Refining a nanobody against NifQ

A glutamate on a helix of the nitrogen fixation protein NifQ stands out at this binding site: in the starting model it takes both a salt bridge and a hydrogen bond from the binder, a nanobody of 114 residues. None of the binders here was made or tested, and all structures and binding effects are predictions.

Target sequence: MSSTAPISDSVTSCHCRLIGAAAHRNDAVESVLARIIASWAYGQSVLPEWLGLGELEFHRMLHHHFPIIQPQSLLGYDHAPMCENNEEMDDLRKLLLNNRSQRSRSEHWLVEILIYGCLGKDHLWQDLGLWSRPDLSKLMADHFTPLYELNSKNMKWKKFLYKRLCETEGIYTCRAPSCEACADYSVCFGPED

Starting nanobody: QVQLVESGGGLVQAGGSLRLSCAASGSISRINSMGWYRQAPGKQRELVAAIGLYGDIDYADSVKGRFTLSRDNAKNTVYLQMNSLKPEDTAVYYCNVEGARSYWGQGTQVTVSS

In silico complex, binder last:
């Protein structure tokens, strides 16, 4: 199910403000974070309050990447609370941390954001509030290169990540939310178009 | 059922030192940050020092070089060593632990006399 999402004027305007506030020119992580944050600020993702980072880490991330942005300009939407950490999240965290490209310390923030995206019910790029599937592919290629290379058949990213966990963690219990009631195996494990 | 046990506050002369401790116990699945906030009478609560998920420590500008935050991960405990105390440091100091929820201690009074 490849597509682009319609992007509202509010999200586009917020994205422009974030890009204008970026600390580093041509920083790939700031480009992807700006789309995630803009969508999140206007409720166009599943990400919870503070992007799932918690208040302190959220402000650290903003100060590092977008130091002149006024944080309250991003905080008008009433997001769902963060959920309690669980074994699924710990498994995903270990997988993602072990497969960082190690190009940026910001990959630690991306790990937490990706985990919360994986708990959503749609495609990972949509649940993160990215604007297209190529946005997610670029994020993975830049910052989680070992996983990008292993997903050589372009499997849907949530399903690929959960398949890796099942394969590396003794596979008889797949804990993917979208696969637990899997009525359509090809949707879960098919190519991400 | 998260419990925060704060200790170490009190009265001290300017130039003196105090060490605050905050131990978190109970059903804590993951801690994203731990640290200390303070609130002086008539002022808003402000960050003093906190350690984040991956070990980075923030300090308020007013305490840099004088206060040192440390963490014992095995005990889920954070310590604030406060040196060269000034009357302006007088406040109630609150331990904060943040995971999926934010938990606050009851507060401990620190009073720095001139």
């Amino acid at each position: 199910m490849s597509s682009t999402a319609p992007i509202s004027d509010s999200v586009t305007s917020c994205h422009c403000r974030l890009i204008g506030a970026a600390a580093h020119r041509n920083d790939a992580v700031e480009s992807v974070l700006a789309r995630i944050i803009a969508s999140w600020a206007y409720g166009q993702s599943v990400l919870p309050e503070w992007l799932g980072l918690g208040e302190l880490e959220f402000h650290r991330m903003l100060h590092h990447h977008f130091p002149i942005i006024q944080p309250q300009s991003l905080l008008g939407y009433d997001h769902a609370p963060m959920c309690e950490n669980n074994e699924e999240m710990d498994d995903l965290r270990k997988l993602l941390l072990n497969n960082r490209s190690q190009r940026s310390r910001s990959e630690h923030w991306l790990v937490e954001i990706l985990i919360y995206g994986c708990l959503g019910k749609d495609h990972l790029w949509q649940d993160l509030g990215l604007w297209s599937r190529p946005d997610l592919s670029k994020l993975m290629a830049d910052h989680f290169t070992p996983l990008y290379e292993l997903n050589s058949k372009n499997m849907k990213w949530k399903k690929f990540l959960y398949k890796r966990l099942c394969e590396t963690e003794g596979i008889y219990t797949c804990r993917a939310p979208s696969c637990e009631a899997c009525a359509d195996y090809s949707v879960c494990f098919g190519p991400e178009d | 059922q998260v419990q925060l046990v704060e200790s170490g506050g009190g009265l001290v002369q300017a130039g003196g030192s105090l060490r605050l401790s905050c131990a978190a116990s109970g059903s804590i699945s993951r801690i994203n940050s731990m640290g200390w906030y303070r609130q002086a009478p008539g002022k808003q609560r402000e960050l003093v020092a906190a350690i984040g998920l991956y070990g980075d420590i923030d300090y308020a500008d007013s305490v840099k070089g004088r206060f040192t935050l440390s963490r014992d991960n095995a005990k889920n405990t954070v310590y604030l060593q406060m040196n060269s105390l000034k009357p302006e440091d007088t406040a109630v100091y609150y331990c904060n632990v943040e995971g999926a929820r934010s938990y606050w201690g009851q507060g401990t009074q620190v009073t720095v006399s001139s």

Numbering runs sequentially along each chain, with no antibody scheme. That glutamate is target Glu112, and its binder partners are Arg30 in CDR1 and Tyr54 in CDR2. Binder Asp56 and Asp58 pair with target Arg105 and Arg60, respectively. Each design is built from, and compared with, the best so far, called the working design.

Were the binder to take on I51D and A100I, the predicted result would be a large loss of binding. Binder Ile51 in CDR2 only grazes target Arg60, while Ala100 in CDR3 rests against target Glu84. The variant cannot be placed reliably on NifQ, so no new contacts explain the loss.

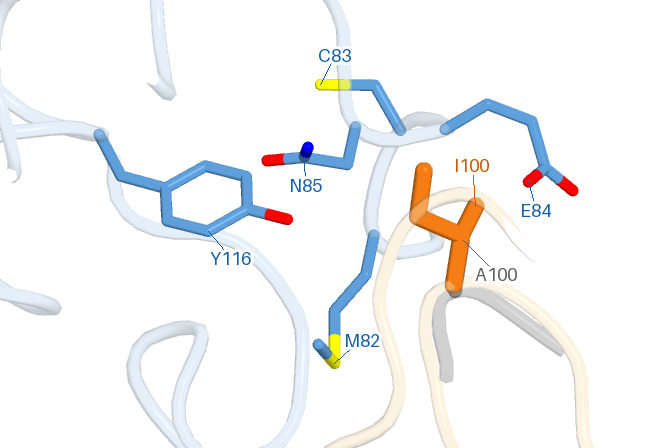
A100I laid onto the earlier pose near target Met82, Glu84 and Asn85, with the old side chain gray, the new one orange and target residues blue. Each close-up shows one of several predicted models, with close polar atoms joined by dashes; the discussion ignores those that don't recur across predictions.

Following I31Y and G99R, the modelled complex is more stable. In CDR1, Ile31 has no lasting contact, whereas Tyr31 lies against target Arg93, which binder Arg30 leaves. In CDR3, Gly99 only brushes target Met82, whereas Arg99 forms a salt bridge with target Glu112 and a hydrogen bond to the backbone of target Gly52. Together these gains plausibly outweigh placing a positive charge near target Arg93. Both substitutions enter the working design.

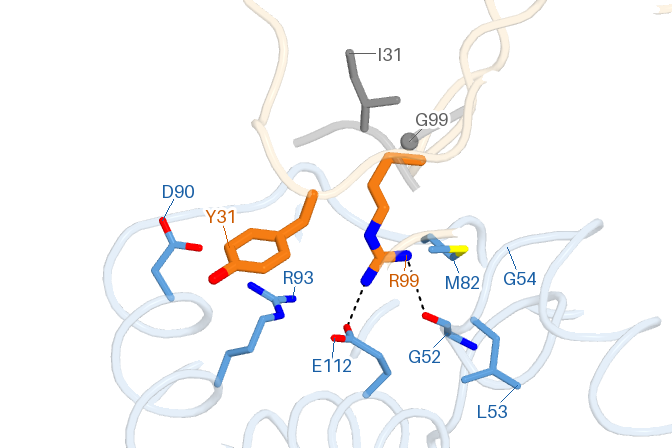
G99R and I31Y with target Gly52, Met82, Arg93 and Glu112.

Introducing Y31L and R99H sharply lowers the predicted affinity. No dependable bound arrangement emerges, so any explanation rests on the old contacts. Histidine is shorter than arginine and mostly neutral, making it an unlikely salt-bridge partner for target Glu112, and leucine lacks the flat ring that lay against target Arg93.

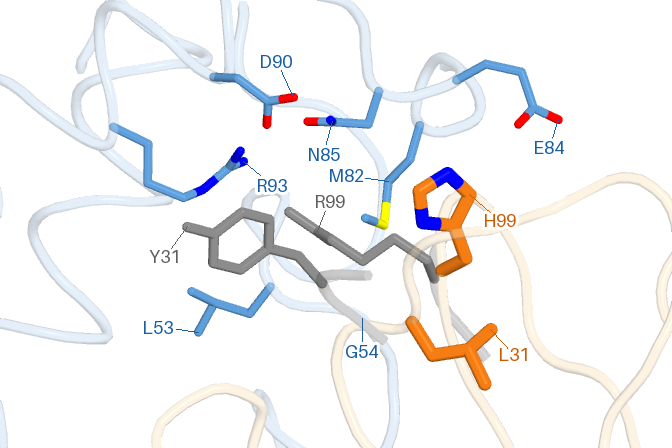
R99H and Y31L with target Leu53, Met82, Asp90 and Arg93.

Computed against the working design, S33T with S102K is strongly positive for binding. Ser33 in CDR1 now only skims target Leu56 and Glu57, while threonine, with its extra methyl group, settles against that leucine. Ser102 in CDR3 has no regular partner, while lysine reaches target Glu55 and forms a salt bridge. Binder Arg99 also gains contact with target Met82, though binder Glu98 loses a hydrogen bond. Nonpolar contact and charge pairing may both contribute, and both substitutions are kept.

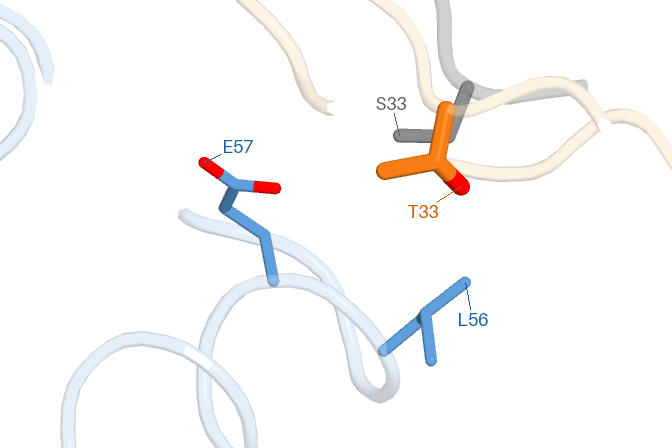
S33T beside target Leu56 and Glu57.

The prediction for Y31G with G52A is strongly affinity-reducing. Glycine removes the ring from target Arg93, while Ala52 in CDR2 remains, like the glycine before it, at the edge of target Glu57 and Arg60. Binder Thr33 and Lys102 lose their close fit with target Leu56 and Glu55, and new hydrogen bonds to target Glu84 and Asn85 apparently do not compensate. This pair cannot tell us which substitution is responsible.

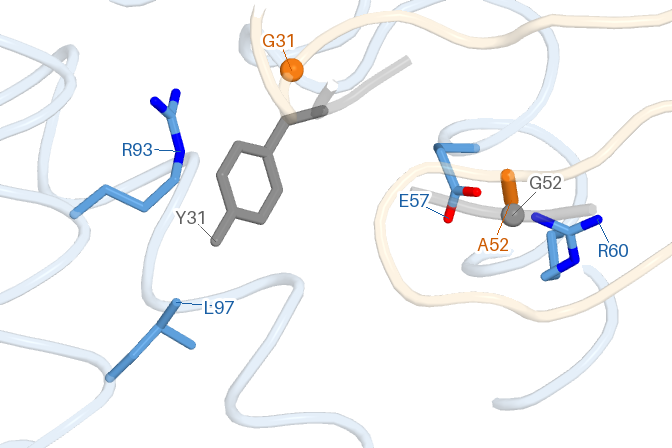
G52A and Y31G with target Glu57, Arg60, Arg93 and Leu97.

The variant with T33K and L53H seems, in the model, to bind far less strongly than the working design. Binder Thr33 ordinarily sits against target Leu56, and binder Leu53 in CDR2 against target Glu57. A long charged chain and a polar ring may fit these places poorly, but the variant's placement is too uncertain to confirm it.

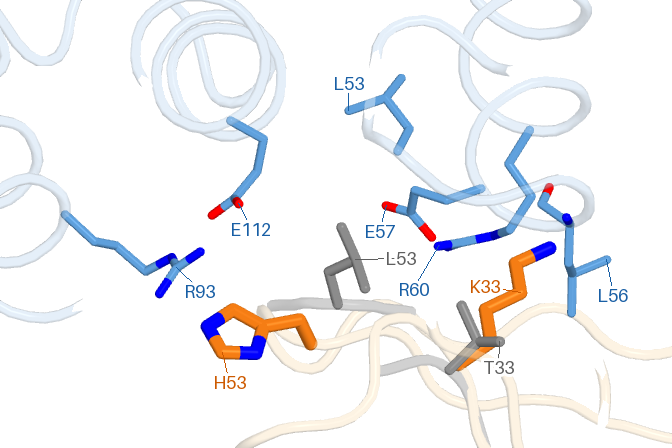
L53H and T33K laid onto the earlier pose, with target Leu56, Glu57 and Arg60.

With S29L and R101G, the expected result would be a loss of binding. In CDR1, Ser29 grazes target Asn85, and leucine finds no steady partner. In CDR3, Arg101 lies along target Glu84, which glycine scarcely reaches, and binder Arg99 also slips off target Met82. Removing the arginine, and perhaps loosening its loop, is a plausible cause.

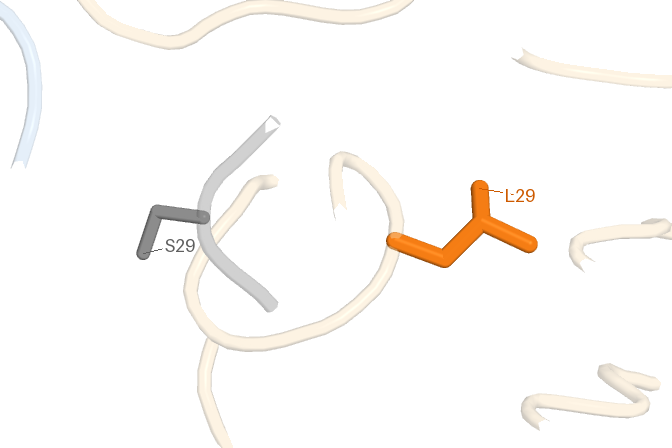
S29L, with the old binder laid onto the new pose and no target residue near enough to draw.

After S29V and T33S, the computed complex is less stable. Binder Val29 gives up the faint contact with target Asn85, while Ser33 still meets target Leu56 despite lacking threonine's methyl group. Binder Tyr103 even gains a hydrogen bond to target Glu84. The contacts do not explain this decline.

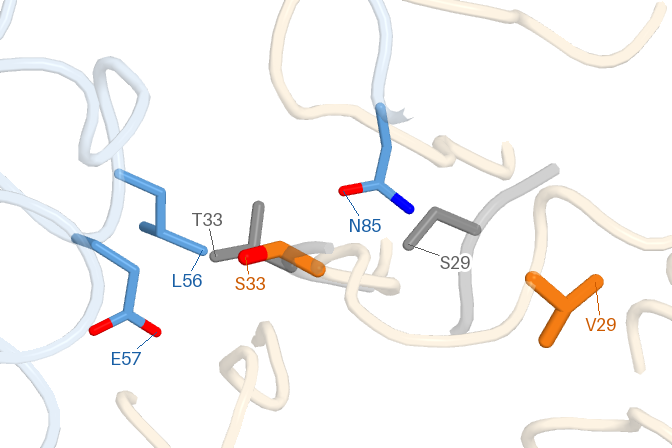
T33S and S29V with target Leu56, Glu57 and Asn85.

Putting Y31D and E98D into the binder greatly lowers its predicted affinity. Asp31 replaces the ring contact on target Arg93 with a salt bridge, but also approaches the negative target Asp90. In CDR3, Asp98 keeps glutamate's contacts with target Leu56 and adds a hydrogen bond to the backbone of target Glu55. Repulsion and the cost of stripping water from Asp31 may outweigh these gains: a salt bridge has to be judged with its neighbours.

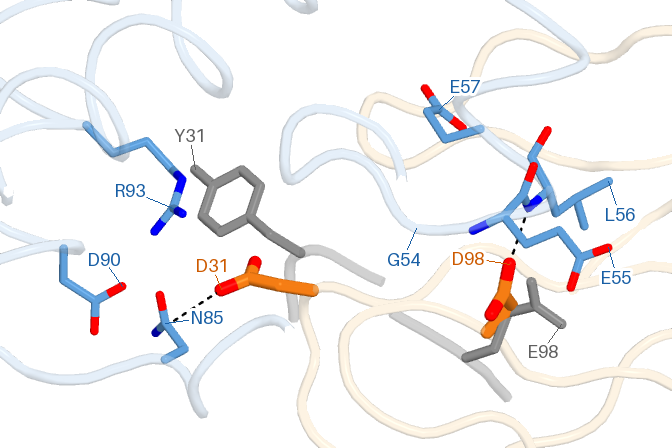
E98D and Y31D with target Glu55, Leu56, Asp90 and Arg93.

For I57L with R99Y, the computed outcome is negative for binding. Either residue at binder position 57, in CDR2, only brushes target Arg60. Tyr99 spreads over target Met82, Glu84, Asn85 and Met89 and hydrogen-bonds to target Arg93, but it gives up arginine's salt bridge to target Glu112 and its bonds to the target backbone. Binder Tyr31 and Leu53 lose their contacts too. The site appears to prefer arginine's charge and hydrogen-bond donors to a broad aromatic contact.

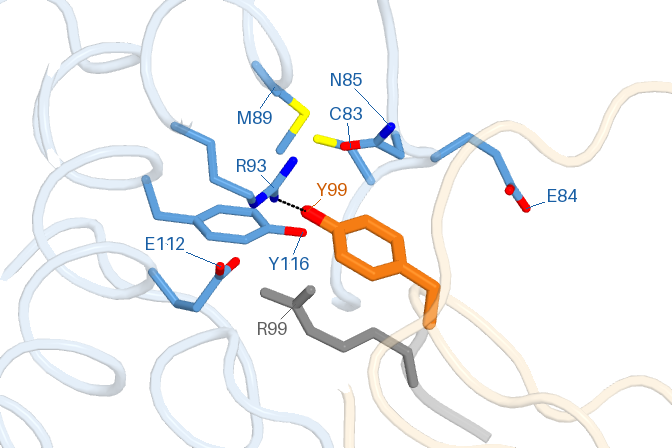
R99Y among target Glu84, Asn85, Met89, Arg93 and Glu112.

S29A with E98F is classed by the prediction as strongly affinity-reducing. Binder Ser29 is marginal to the interface, whereas Glu98 touches target Leu56 and hydrogen-bonds to its backbone. Phenylalanine would relieve the repulsion from target Glu55, but its side chain cannot make such a bond. Without a trustworthy model of this complex, that explanation stays tentative.

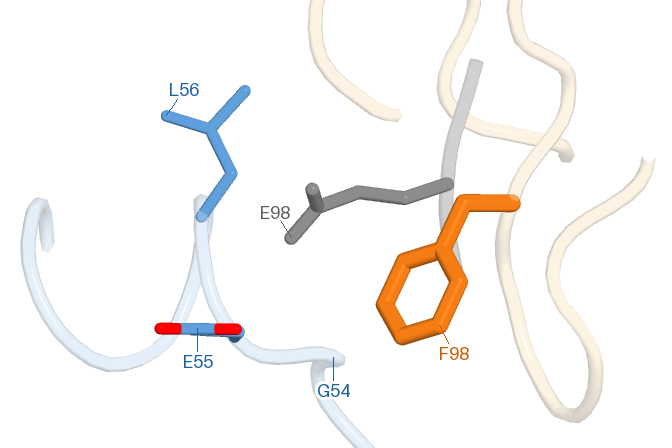
E98F beside target Gly54, Glu55 and Leu56.

It seems from the model that the Y54K and D58S variant binds less strongly than the working design. Binder Tyr54 fits against target Leu97, His108 and Glu112 and hydrogen-bonds to the glutamate. Lys54 lies instead along target Arg105, His108 and Trp109, forming no salt bridge. Ser58 gives up the charge pair with target Arg60, and binder Asp56 loses its own with target Arg105. Either substitution could account for the decline.

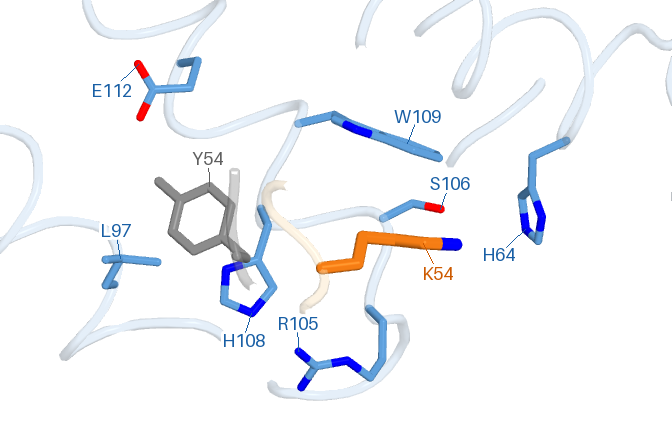
Y54K with target Leu97, Arg105, His108, Trp109 and Glu112.

Were the binder to adopt S29L and M34S, the predicted result would be improved binding. Neither new CDR1 side chain holds a contact with NifQ, and previously Ser29 only grazed target Asn85 while Met34 had no partner. The gains lie elsewhere: binder Thr33 hydrogen-bonds to target Glu57, the backbone of binder Tyr54 bonds to target Arg105, and binder Arg99 meets target Leu53. This suggests an indirect adjustment of the loops. Both substitutions are carried forward, and the presence of S29L here points to R101G as the likelier cause of that earlier loss.

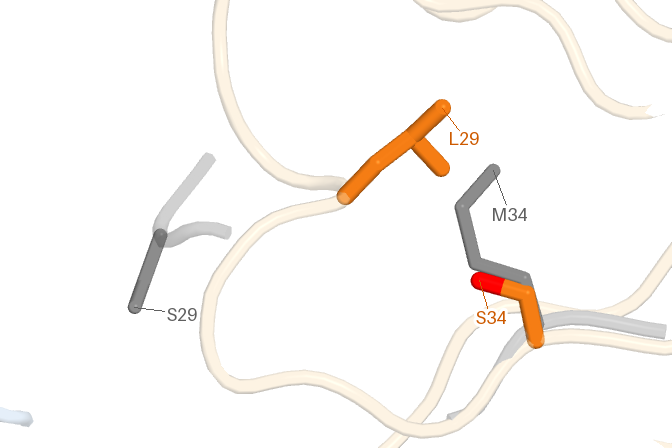
S29L and M34S, with the old binder laid onto the new pose and no target residue near enough to draw.

Following Y54H and D58Q, the modelled complex is much less stable. His54 touches target His108 and Trp109 but loses tyrosine's contacts with target Leu97, Arg105 and Glu112. Gln58 still reaches target Arg60, with a hydrogen bond in place of the salt bridge. Tyrosine's reach and aspartate's charge may both matter, but since they again change together, their shares are unknown.

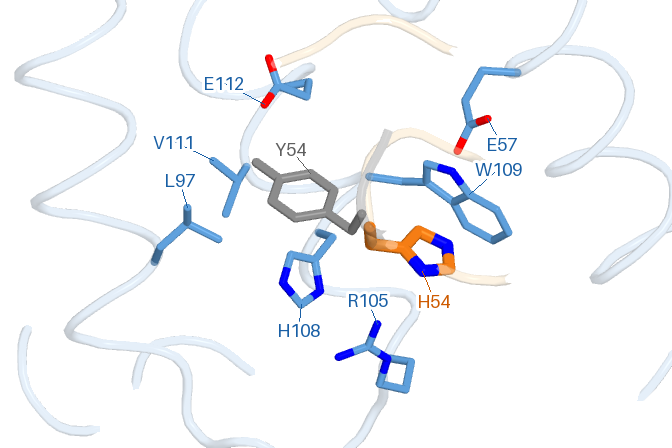
Y54H with target Leu97, Arg105, His108, Trp109 and Glu112.

Introducing G52I and L53D lowers the expected affinity by a wide margin. Binder Ile52 meets target Glu57 and His108, where glycine made little contact, but Asp53 loses both leucine's fit against target Glu57 and the backbone hydrogen bond to it. Binder Tyr54 loses some of its hold as well. Aspartate is probably repelled by that glutamate, and added bulk next door may displace the loop.

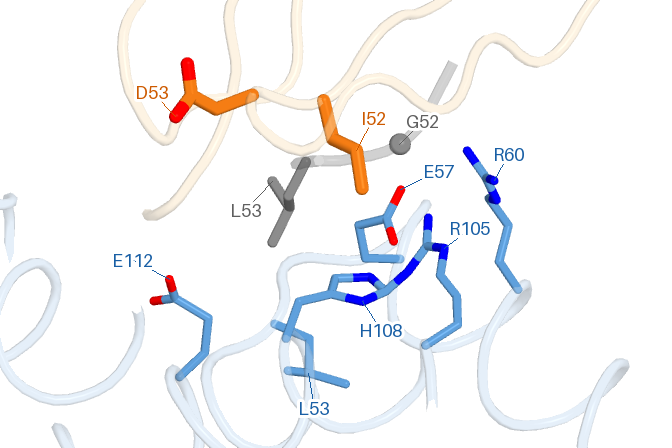
G52I and L53D with target Glu57, Arg60, His108 and Glu112.

Computed against the working design, A50R with R101N is strongly negative for binding. In CDR2, Arg50 touches target Leu56 as alanine did, but brings a positive charge close to target Arg60. Asn101 exchanges arginine's side-by-side contact with target Glu84 for a hydrogen bond. Binder Thr33, Leu47 and Asp56 each lose a contact along the target helix from Leu56 to Arg60, which suggests crowding and repulsion there, though R101N may add to the cost.

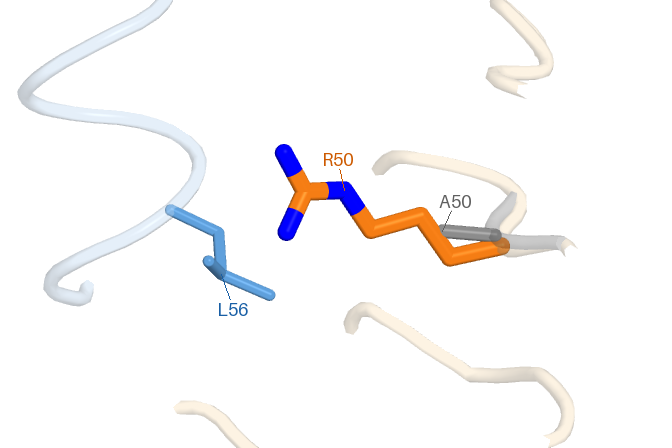
A50R beside target Leu56, with the old binder laid onto the new pose.

The prediction for Y31G with T33S is roughly affinity-neutral. Ser33 retains threonine's contact with target Leu56 and its hydrogen bond to target Glu57, while Gly31 loses contact with target Arg93. Binder Glu98 gains a hydrogen bond and binder Tyr54 loses one. The Tyr31 ring thus looks dispensable in this setting, which casts suspicion on G52A in the earlier pairing. The working design stays unchanged.

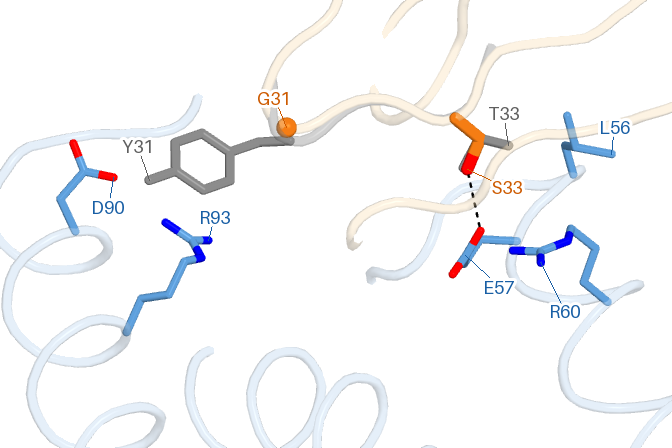
T33S and Y31G with target Leu56, Glu57 and Arg93.

The best design overall carries S29L, I31Y, S33T, M34S, G99R and S102K. It is predicted to bind far better than the starting nanobody, and its interface is modelled with confidence.

Final nanobody: QVQLVESGGGLVQAGGSLRLSCAASGSILRYNTSGWYRQAPGKQRELVAAIGLYGDIDYADSVKGRFTLSRDNAKNTVYLQMNSLKPEDTAVYYCNVERARKYWGQGTQVTVSS

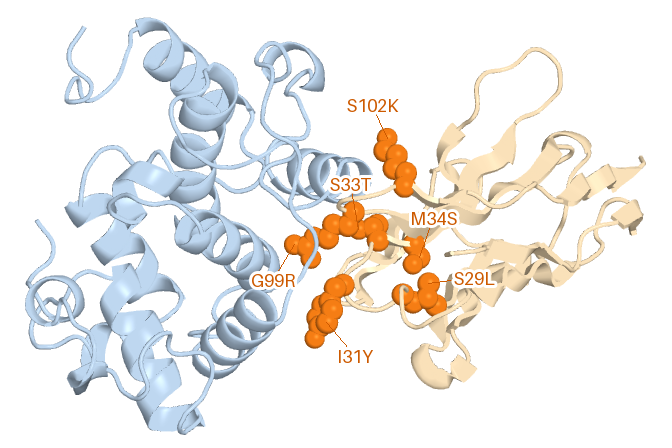
The final complex, with NifQ pale blue, the binder pale orange and side chains that differ from the start as orange spheres.

The predictions favor a binder that matches NifQ's mixed charges locally. In CDR3, that means long positive side chains: Arg99 for target Glu112 and the nearby loop backbone, Lys102 for target Glu55, and Arg101 beside target Glu84. Binder position 98 appears to suit a hydrogen-bonding residue such as glutamate. In CDR2, they favor Asp56 and Asp58 facing target Arg105 and Arg60, Tyr54 spanning target Leu97, His108 and Glu112, and a nonpolar Leu53 against target Glu57. Target Leu56 is covered by binder framework Leu47, Ala50 and a small hydroxyl-bearing residue at position 33. Binder Tyr31 seems less essential, and any benefit from Leu29 and Ser34 is probably indirect.

The same predictions argue against enlarging binder Ala50 or Gly52, trading away Arg99 or the Tyr54 and Asp58 pair, and adding like charges beside target Glu57, Arg60 or Asp90. Because every substitution arrives with a partner, each preference for a single position remains an inference.